Mutations in a nanobody designed against PqqD

The target is coenzyme PQQ synthesis protein D (PqqD) from Desulfofustis. The site is a largely helical surface with adjoining loops, and the binder is a 122-residue nanobody. All structures and binding changes here are computed from predicted interfaces rather than measured.

Target sequence: MKNTAVPVVNPDYLVEQFDNEVVLFSLNGAEVVALNQTAHLVWRLCHEDLTVQEMIDLLSDTYPGQAEEIRADVLAALEKMAEHGIIELSDGS

Starting nanobody: QVQLVESGGGLVQAGGSLRLSCAASGSDFKILAMGWYRQAPGKQRELVAVIFKGVEPIYADSVEGRSTISSDNAKNTVYLQLSSLKPEDTAVYYCNAKAVRRGRRSELGVYWGQGTQVTVSS

Predicted structure:
């Protein structure tokens, strides 16, 4: 996954919040994906037209001393969401 | 540019409470997150609490159960309620914001207030 990529949210998913849980539903109802706290935060940042590297930088500045864990967690969240079709990675289309 | 103004600091006895506030102002920006950091003399700045828009707040372990961060999005203002204060909570508390400039391309900016002193006496 290139750090210059810009994740683009798939508009065919709807979001629902249930108490302490965020769940995404595909429009055809075939996919249901629960997001943990980290994945939910990353998904929200995908709406802001940021590169992968900009997301990592923003979060690393927010949580000093955890940059290596943050990088790994962000990349893992993006890979999982891309695998389920929740996001697509592009060069900024 | 974004300007941040903190208020609510002061002297309080151990076991007491304080409410800090931080108002963000400026033009042509969208705030993604606001939070509070603190720095005691001779120590590194550390996170206290942060709130990203649309996401549940995140707290440092050192203030777990003793702090609440909240926001008033209409006023671009964040609040930090501190309770059960201890002398080790004595520090300068800084407001922080992460914002993007409105325009064709997002440009992420990190902004800091000048800080407000909190002093907890035993």
């Amino acid at each position: 996954m290139k750090n210059t990529a810009v994740p683009v949210v798939n508009p065919d998913y709807l979001v629902e919040q249930f108490d302490n849980e965020v769940v995404l539903f595909s429009l055809n109802g075939a996919e249901v994906v629960a997001l943990n706290q980290t994945a939910h935060l990353v998904w929200r940042l995908c709406h802001e037209d940021l590169t992968v590297q900009e997301m990592i930088d923003l979060l690393s500045d927010t949580y000093p001393g955890q940059a290596e864990e943050i990088r790994a967690d962000v990349l893992a969240a993006l890979e999982k969401m891309a695998e389920h079709g929740i996001i697509e990675l592009s060069d900024g289309s | 540019q974004v300007q941040l103004v903190e208020s609510g600091g002061g002297l309080v006895q151990a076991g007491g409470s304080l409410r800090l506030s931080c108002a963000a102002s400026g033009s042509d920006f969208k705030i993604l997150a606001m939070g509070w950091y603190r720095q005691a003399p001779g120590k590194q700045r550390e996170l206290v609490a942060v709130i990203f828009k649309g996401v549940e707040p995140i707290y440092a372990d050192s203030v777990e159960g003793r702090s609440t961060i909240s926001s008033d999005n209409a006023k671009n203002t964040v609040y930090l309620q501190l309770s059960s204060l201890k002398p080790e909570d004595t520090a300068v508390y800084y407001c922080n914001a992460k914002a993007v400039r409105r325009g064709r391309r997002s440009e992420l900016g990190v902004y800091w207030g000048q800080g407000t002193q909190v002093t907890v006496s035993s």

Numbering is sequential along each chain and follows no antibody scheme. The nanobody initially covers target Leu41, Leu58, Leu59, Thr62 and Tyr63, and reaches the charged Arg44, Glu48 and Asp61. Each candidate is built on and compared with the reference, the best design so far.

The first candidate carries Phe52Ile/Lys98Thr, which is predicted to hurt binding greatly. In the reference, Phe52 of CDR2 lies against target Leu41, Leu58, Leu59 and Thr62. Lys98 of CDR3 rests on target Leu58, Asp61 and Thr62, forming a salt bridge to the aspartate and a hydrogen bond to the threonine. The candidate has no reliable pose, and this pair cannot show which mutation is responsible.

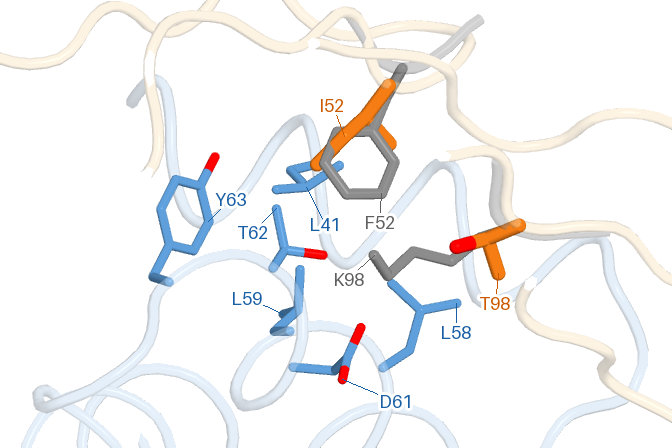
Phe52Ile/Lys98Thr laid onto the reference pose near target Leu41, Leu58, Asp61 and Thr62, with old side chains gray, new ones orange and target residues blue. Dashes in these pictures mark polar contacts in a single prediction; the discussion ignores those that don't recur across predictions.

Predicted binding under Lys98Gln is severely impaired. The model cannot place this nanobody with confidence. Glutamine can still donate hydrogen bonds but is shorter and uncharged, which suggests that the salt bridge to target Asp61 matters.

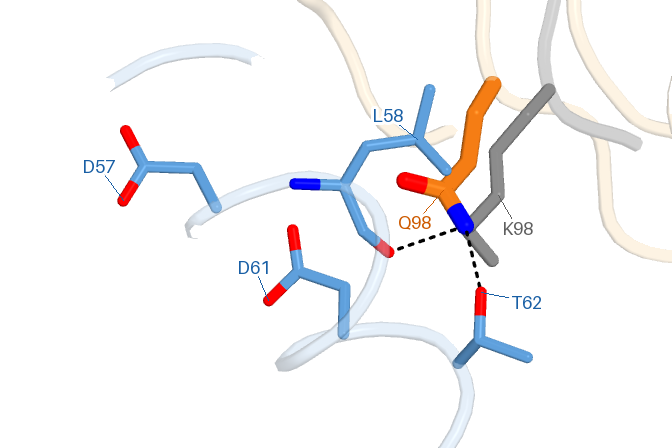
Lys98Gln beside target Leu58, Asp61 and Thr62.

The computed change in binding for Phe52Ile alone is a large decrease. Isoleucine only grazes target Leu45, Leu58 and Leu59, and binder Lys98 loses its hydrogen bond to target Thr62. New contacts with target Arg44 and Glu48 do not compensate. A smaller, branched side chain probably cannot cover the leucine patch as the flat ring does.

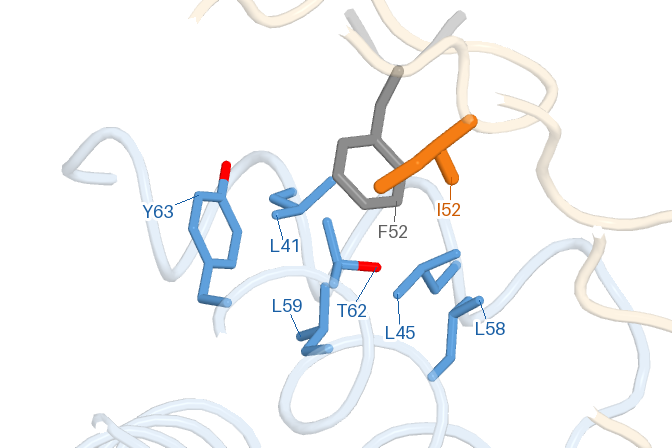
Phe52Ile among target Leu41, Leu45, Leu58, Leu59 and Thr62.

The nanobody bearing Val100Tyr is predicted to bind far worse than the reference. Val100 in CDR3 has only marginal contact with target Leu50, and the tyrosine version finds no dependable pose. The ring may crowd the loop, but the contacts do not establish a cause.

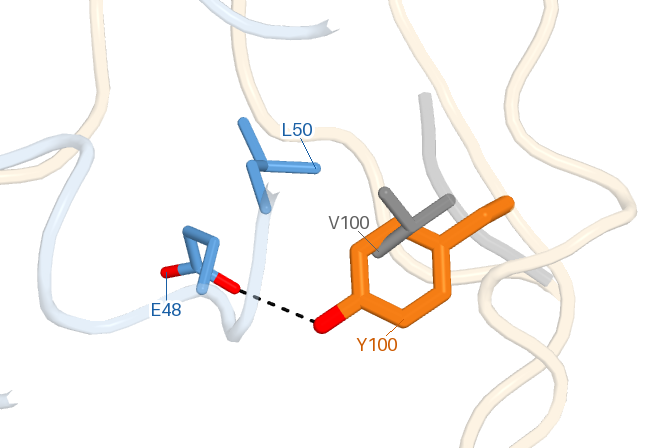
Val100Tyr near target Glu48 and Leu50.

Lys98Tyr sharply lowers predicted affinity. No trustworthy complex emerges, so aromatic bulk and a hydroxyl apparently cannot replace a flexible, positively charged side chain beside target Asp61.

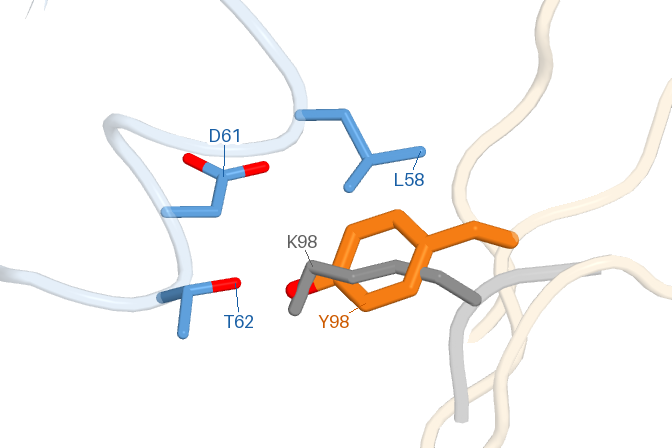
Lys98Tyr beside target Leu58, Asp61 and Thr62.

In the modelled complex, Val55Leu reduces affinity. Valine at this CDR2 position contacts target Leu41 and Arg44, whereas leucine keeps Leu41 and trades Arg44 for His40. The compact valine seems to fit this part of the helix better.

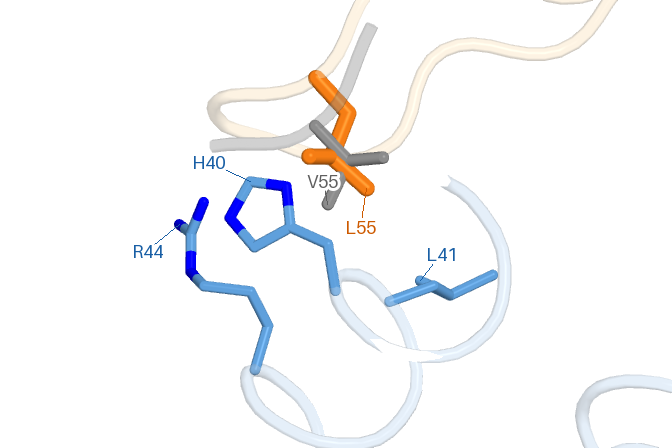
Val55Leu against target His40, Leu41 and Arg44.

The next candidate carries Lys98Asn, which is expected to hurt binding greatly. Its placement on the target is again uncertain. Asparagine, like glutamine, is neutral, and it has even less reach toward target Asp61 and Thr62.

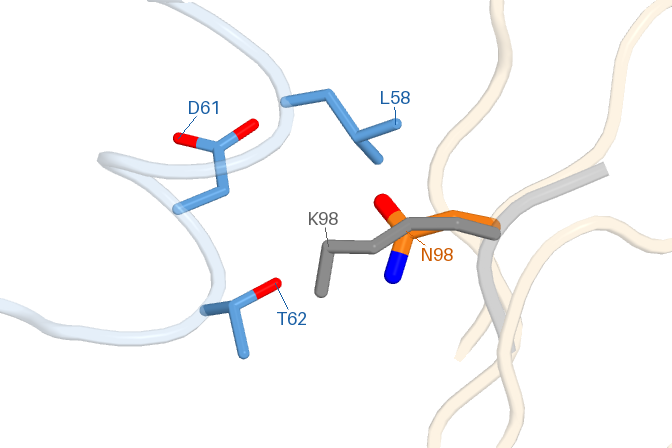
Lys98Asn beside target Leu58, Asp61 and Thr62.

Predicted binding under Ser106Ala is essentially preserved. The CDR3 serine brushes target Asp49 and Leu50, while alanine settles against Asp49 and binder Lys30 adds contact with target Glu48. The hydroxyl appears dispensable, but with no clear gain the reference keeps serine.

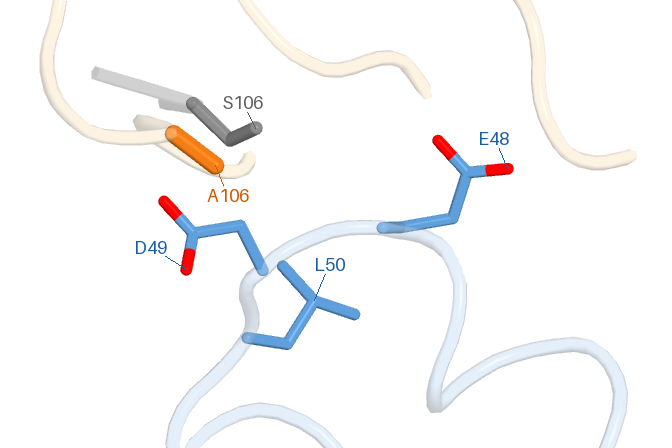
Ser106Ala near target Glu48, Asp49 and Leu50.

For Lys30Leu/Ser106Phe, the computed change in binding is a large decrease. The pair removes the salt bridge from Lys30 in CDR1 to target Glu48 and introduces a large ring where serine sat near target Asp49 and Leu50. No reliable pose results, and either lost charge or crowding could be responsible.

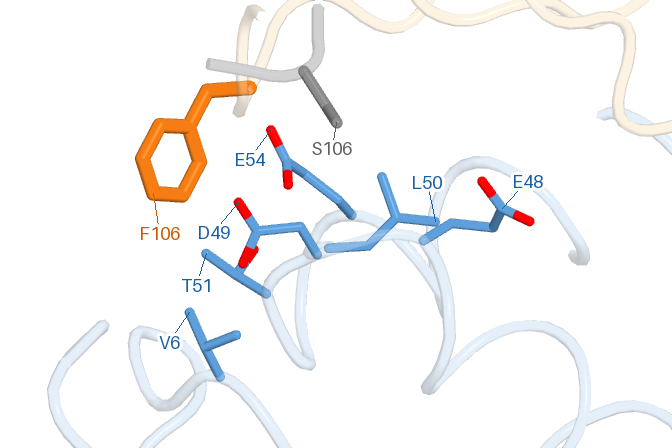
Ser106Phe laid onto the reference pose near target Asp49, Leu50 and Glu54.

The nanobody bearing Leu108Pro is predicted to bind better than the reference. Leucine at this CDR3 position touches only target Leu58, whereas proline also meets Leu50 and Glu54. Binder Tyr37 and Lys53 gain hydrogen bonds to target Asp61 and Arg44, respectively, although binder Phe52 loses contact with target Leu58. Proline restricts the backbone and may hold the loop in a shape that suits this surface. This candidate becomes the reference.

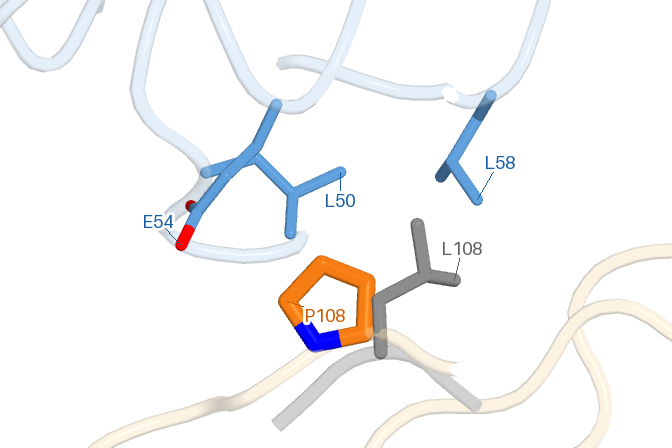
Leu108Pro against target Leu50, Glu54 and Leu58.

Val110Ala lowers predicted affinity. The CDR3 valine rests against target Asp61, which alanine scarcely reaches, and framework Tyr37 of the binder loses its contacts with target Asp61 and Pro64. Despite gains elsewhere, this edge of the interface seems to need more than a methyl group.

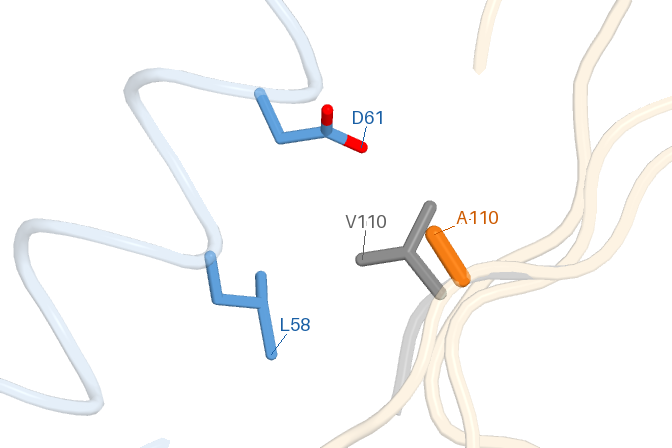
Val110Ala near target Leu58 and Asp61.

In the model, Gly54Thr/Glu56Asp strongly reduces affinity. Both CDR2 residues begin with only faint contacts, Gly54 with target Gln17, His40 and Arg44, and Glu56 with target Asp19 and Asn20. The candidate cannot be placed reliably. Threonine may strain a turn suited to glycine, and aspartate keeps a negative charge near target Asp19, but their effects are not separated.

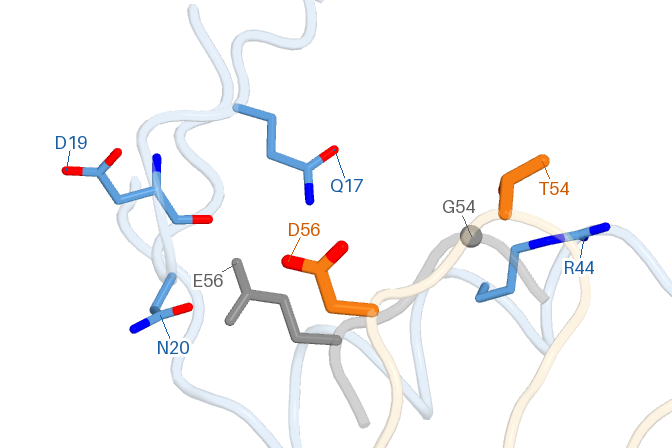
Gly54Thr/Glu56Asp near target Gln17, Asp19, Asn20 and Arg44.

The next candidate carries Lys98Ala, which is predicted to hurt binding greatly. Alanine retains contact with target Leu58 but loses the salt bridge to Asp61 and the hydrogen bond to Thr62. Binder Tyr37 also loses contacts with those two residues. As with the other replacements, the likely deficit is lysine's combination of reach and positive charge.

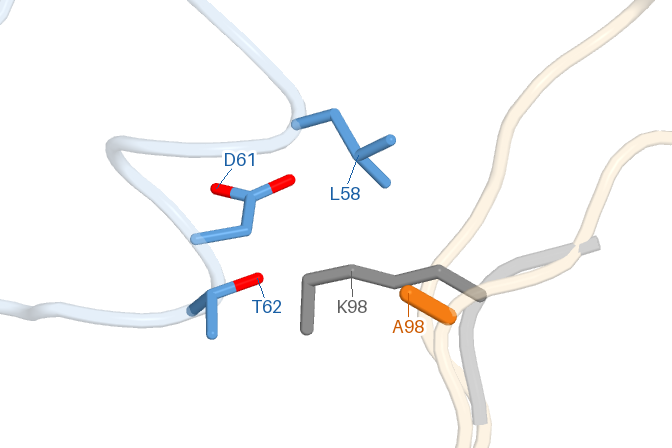
Lys98Ala beside target Leu58, Asp61 and Thr62.

Predicted binding under Glu56Arg/Glu107Pro is improved. Where Glu56 barely reached the target, arginine lies against Asp19 and hydrogen-bonds to the backbone of Phe18 and Asp19, while its own backbone bonds to target Gln37. Glu107 in CDR3 had no consistent contact, and proline lightly touches target Glu54, which gains a salt bridge from binder Arg105. Removing two negative charges near acidic target residues plausibly helps, though neither mutation can be credited alone. Both enter the reference.

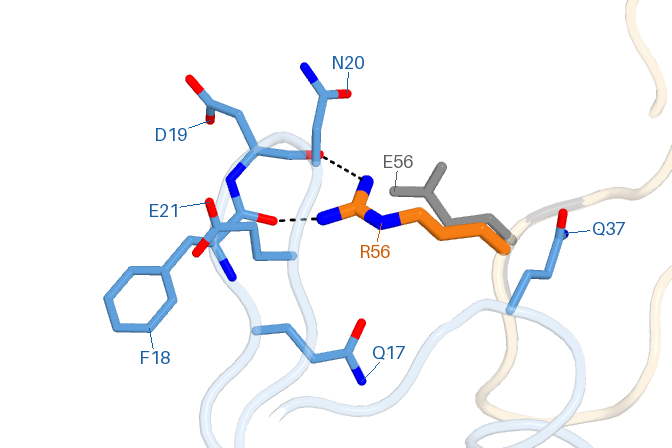
Glu56Arg near target Phe18, Asp19, Asn20 and Gln37.

The computed change in binding for Ile58Ser is an increase. Isoleucine in CDR2 simply leans on target Tyr63, while serine keeps that contact and adds a hydrogen bond. Binder Val50 also gains contact with the tyrosine. A small polar side chain appears to suit its hydroxyl-bearing ring, and Ser58 joins the reference.

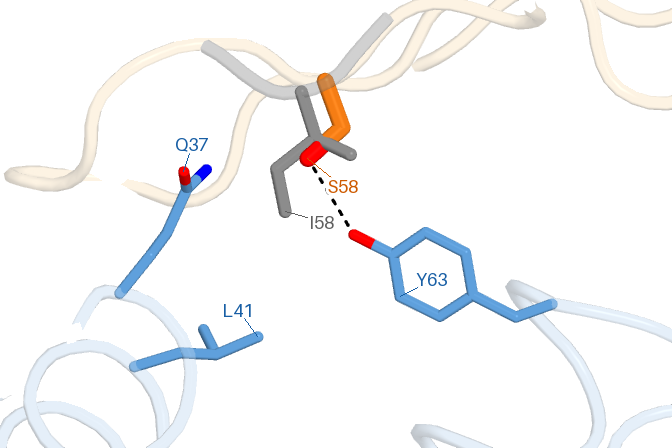
Ile58Ser near target Gln37, Leu41 and Tyr63.

The nanobody bearing Val50Tyr/Phe52His is predicted to bind worse than the reference. Tyrosine at CDR2 position 50 keeps valine's contact with target Thr62 but loses Tyr63. Histidine touches only target Leu41, where phenylalanine also covered Leu45, Leu58, Leu59 and Thr62. A smaller, more polar ring probably suits the leucines poorly, although the tyrosine may share responsibility.

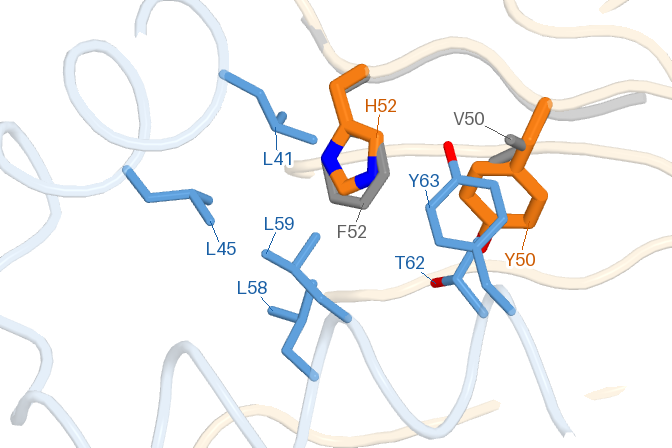
Val50Tyr/Phe52His near target Leu41, Leu58, Thr62 and Tyr63.

Leu32Phe lowers predicted affinity. The CDR1 leucine rests on target Glu48, while phenylalanine meets Arg44 and Leu45 instead. Binder Val55 and Phe52 lose their respective contacts with those residues, suggesting that the ring displaces its neighbours. New hydrogen bonds to target Gln17 and Gln37 do not offset this.

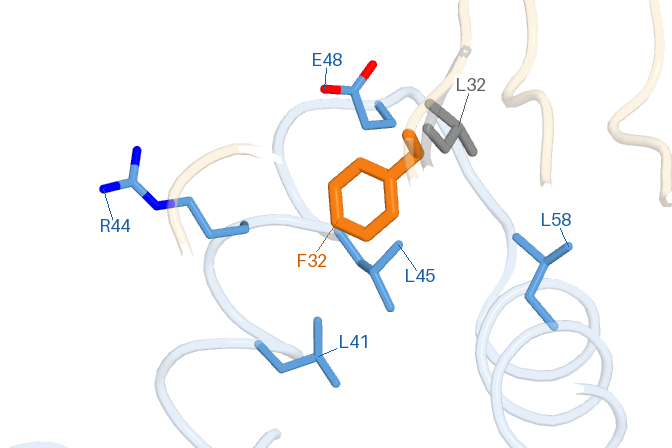
Leu32Phe near target Arg44, Leu45 and Glu48.

In the modelled complex, Arg105Ile/Val110Lys leaves affinity about the same. Isoleucine gives up arginine's salt bridges to target Asp49 and Glu54 and makes no lasting contact. Lysine keeps valine's contact with target Asp61 and adds a salt bridge. A loss and a gain may cancel, but neither mutation is tested alone, and the reference stands.

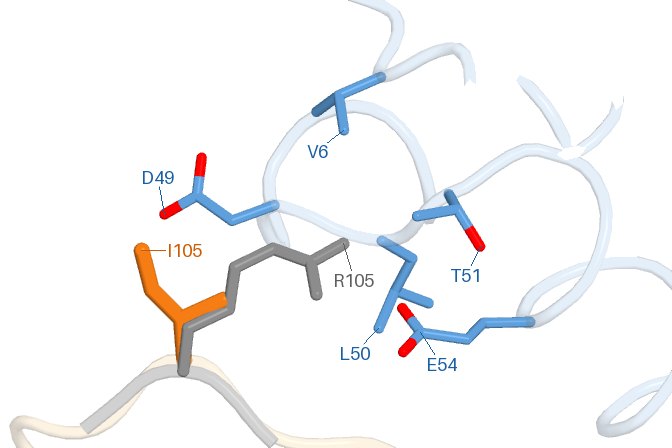
Arg105Ile near target Asp49, Leu50 and Glu54.

The next candidate carries Lys30Arg, which is predicted to make little difference to binding. Arginine preserves the salt bridge to target Glu48, and binder Lys53 gains a backbone hydrogen bond to target Arg44. Either positive side chain seems to serve, and the reference keeps lysine.

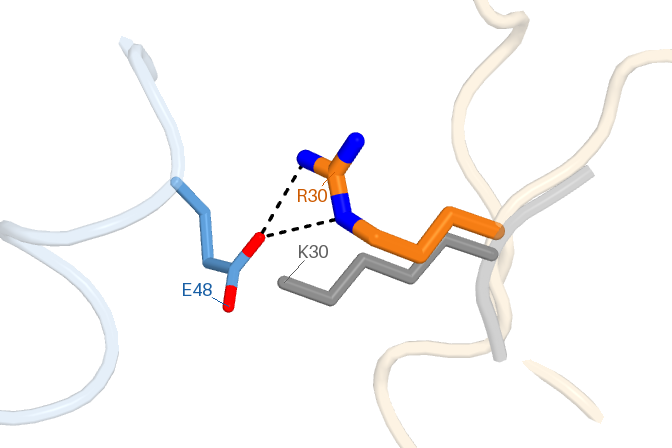
Lys30Arg beside target Glu48.

The best design overall carries Glu56Arg/Ile58Ser/Glu107Pro/Leu108Pro. It has a confidently modelled interface and is predicted to bind far better than the starting nanobody. In this model, binder Arg56 hydrogen-bonds to target Asn20, so its exact partner in that loop is uncertain.

Final nanobody: QVQLVESGGGLVQAGGSLRLSCAASGSDFKILAMGWYRQAPGKQRELVAVIFKGVRPSYADSVEGRSTISSDNAKNTVYLQLSSLKPEDTAVYYCNAKAVRRGRRSPPGVYWGQGTQVTVSS

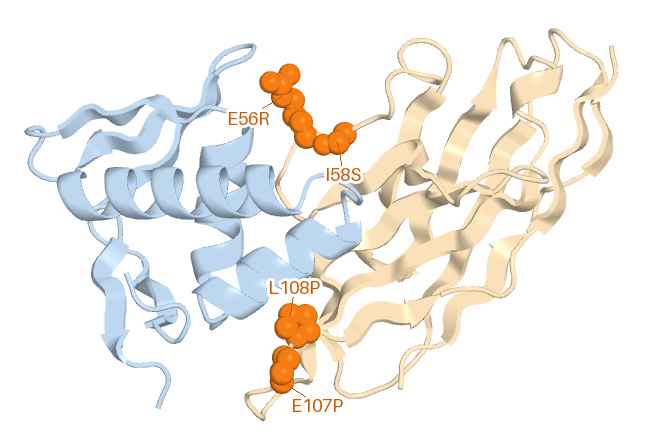
The final complex, with the target pale blue, the binder pale orange and side chains that differ from the start as orange spheres.

The predictions favor a binder anchored by Phe52, a broad hydrophobic ring on the target's leucine patch, and Lys98, a long positive side chain reaching target Asp61 and Thr62. Around these, they favor proline at 108 beside target Leu50 and Glu54, serine at 58 for a hydrogen bond to target Tyr63, and Arg56 together with Pro107 in place of two glutamates. Either lysine or arginine at 30 suits target Glu48.

The predictions argue against neutral replacements for binder Lys98, isoleucine at 52, larger side chains at 32, 55 and 100, and trimming 110 to alanine. Mutations at 50 and 54, leucine at 30 and phenylalanine at 106 fare poorly only as parts of pairs, so their individual costs remain unknown.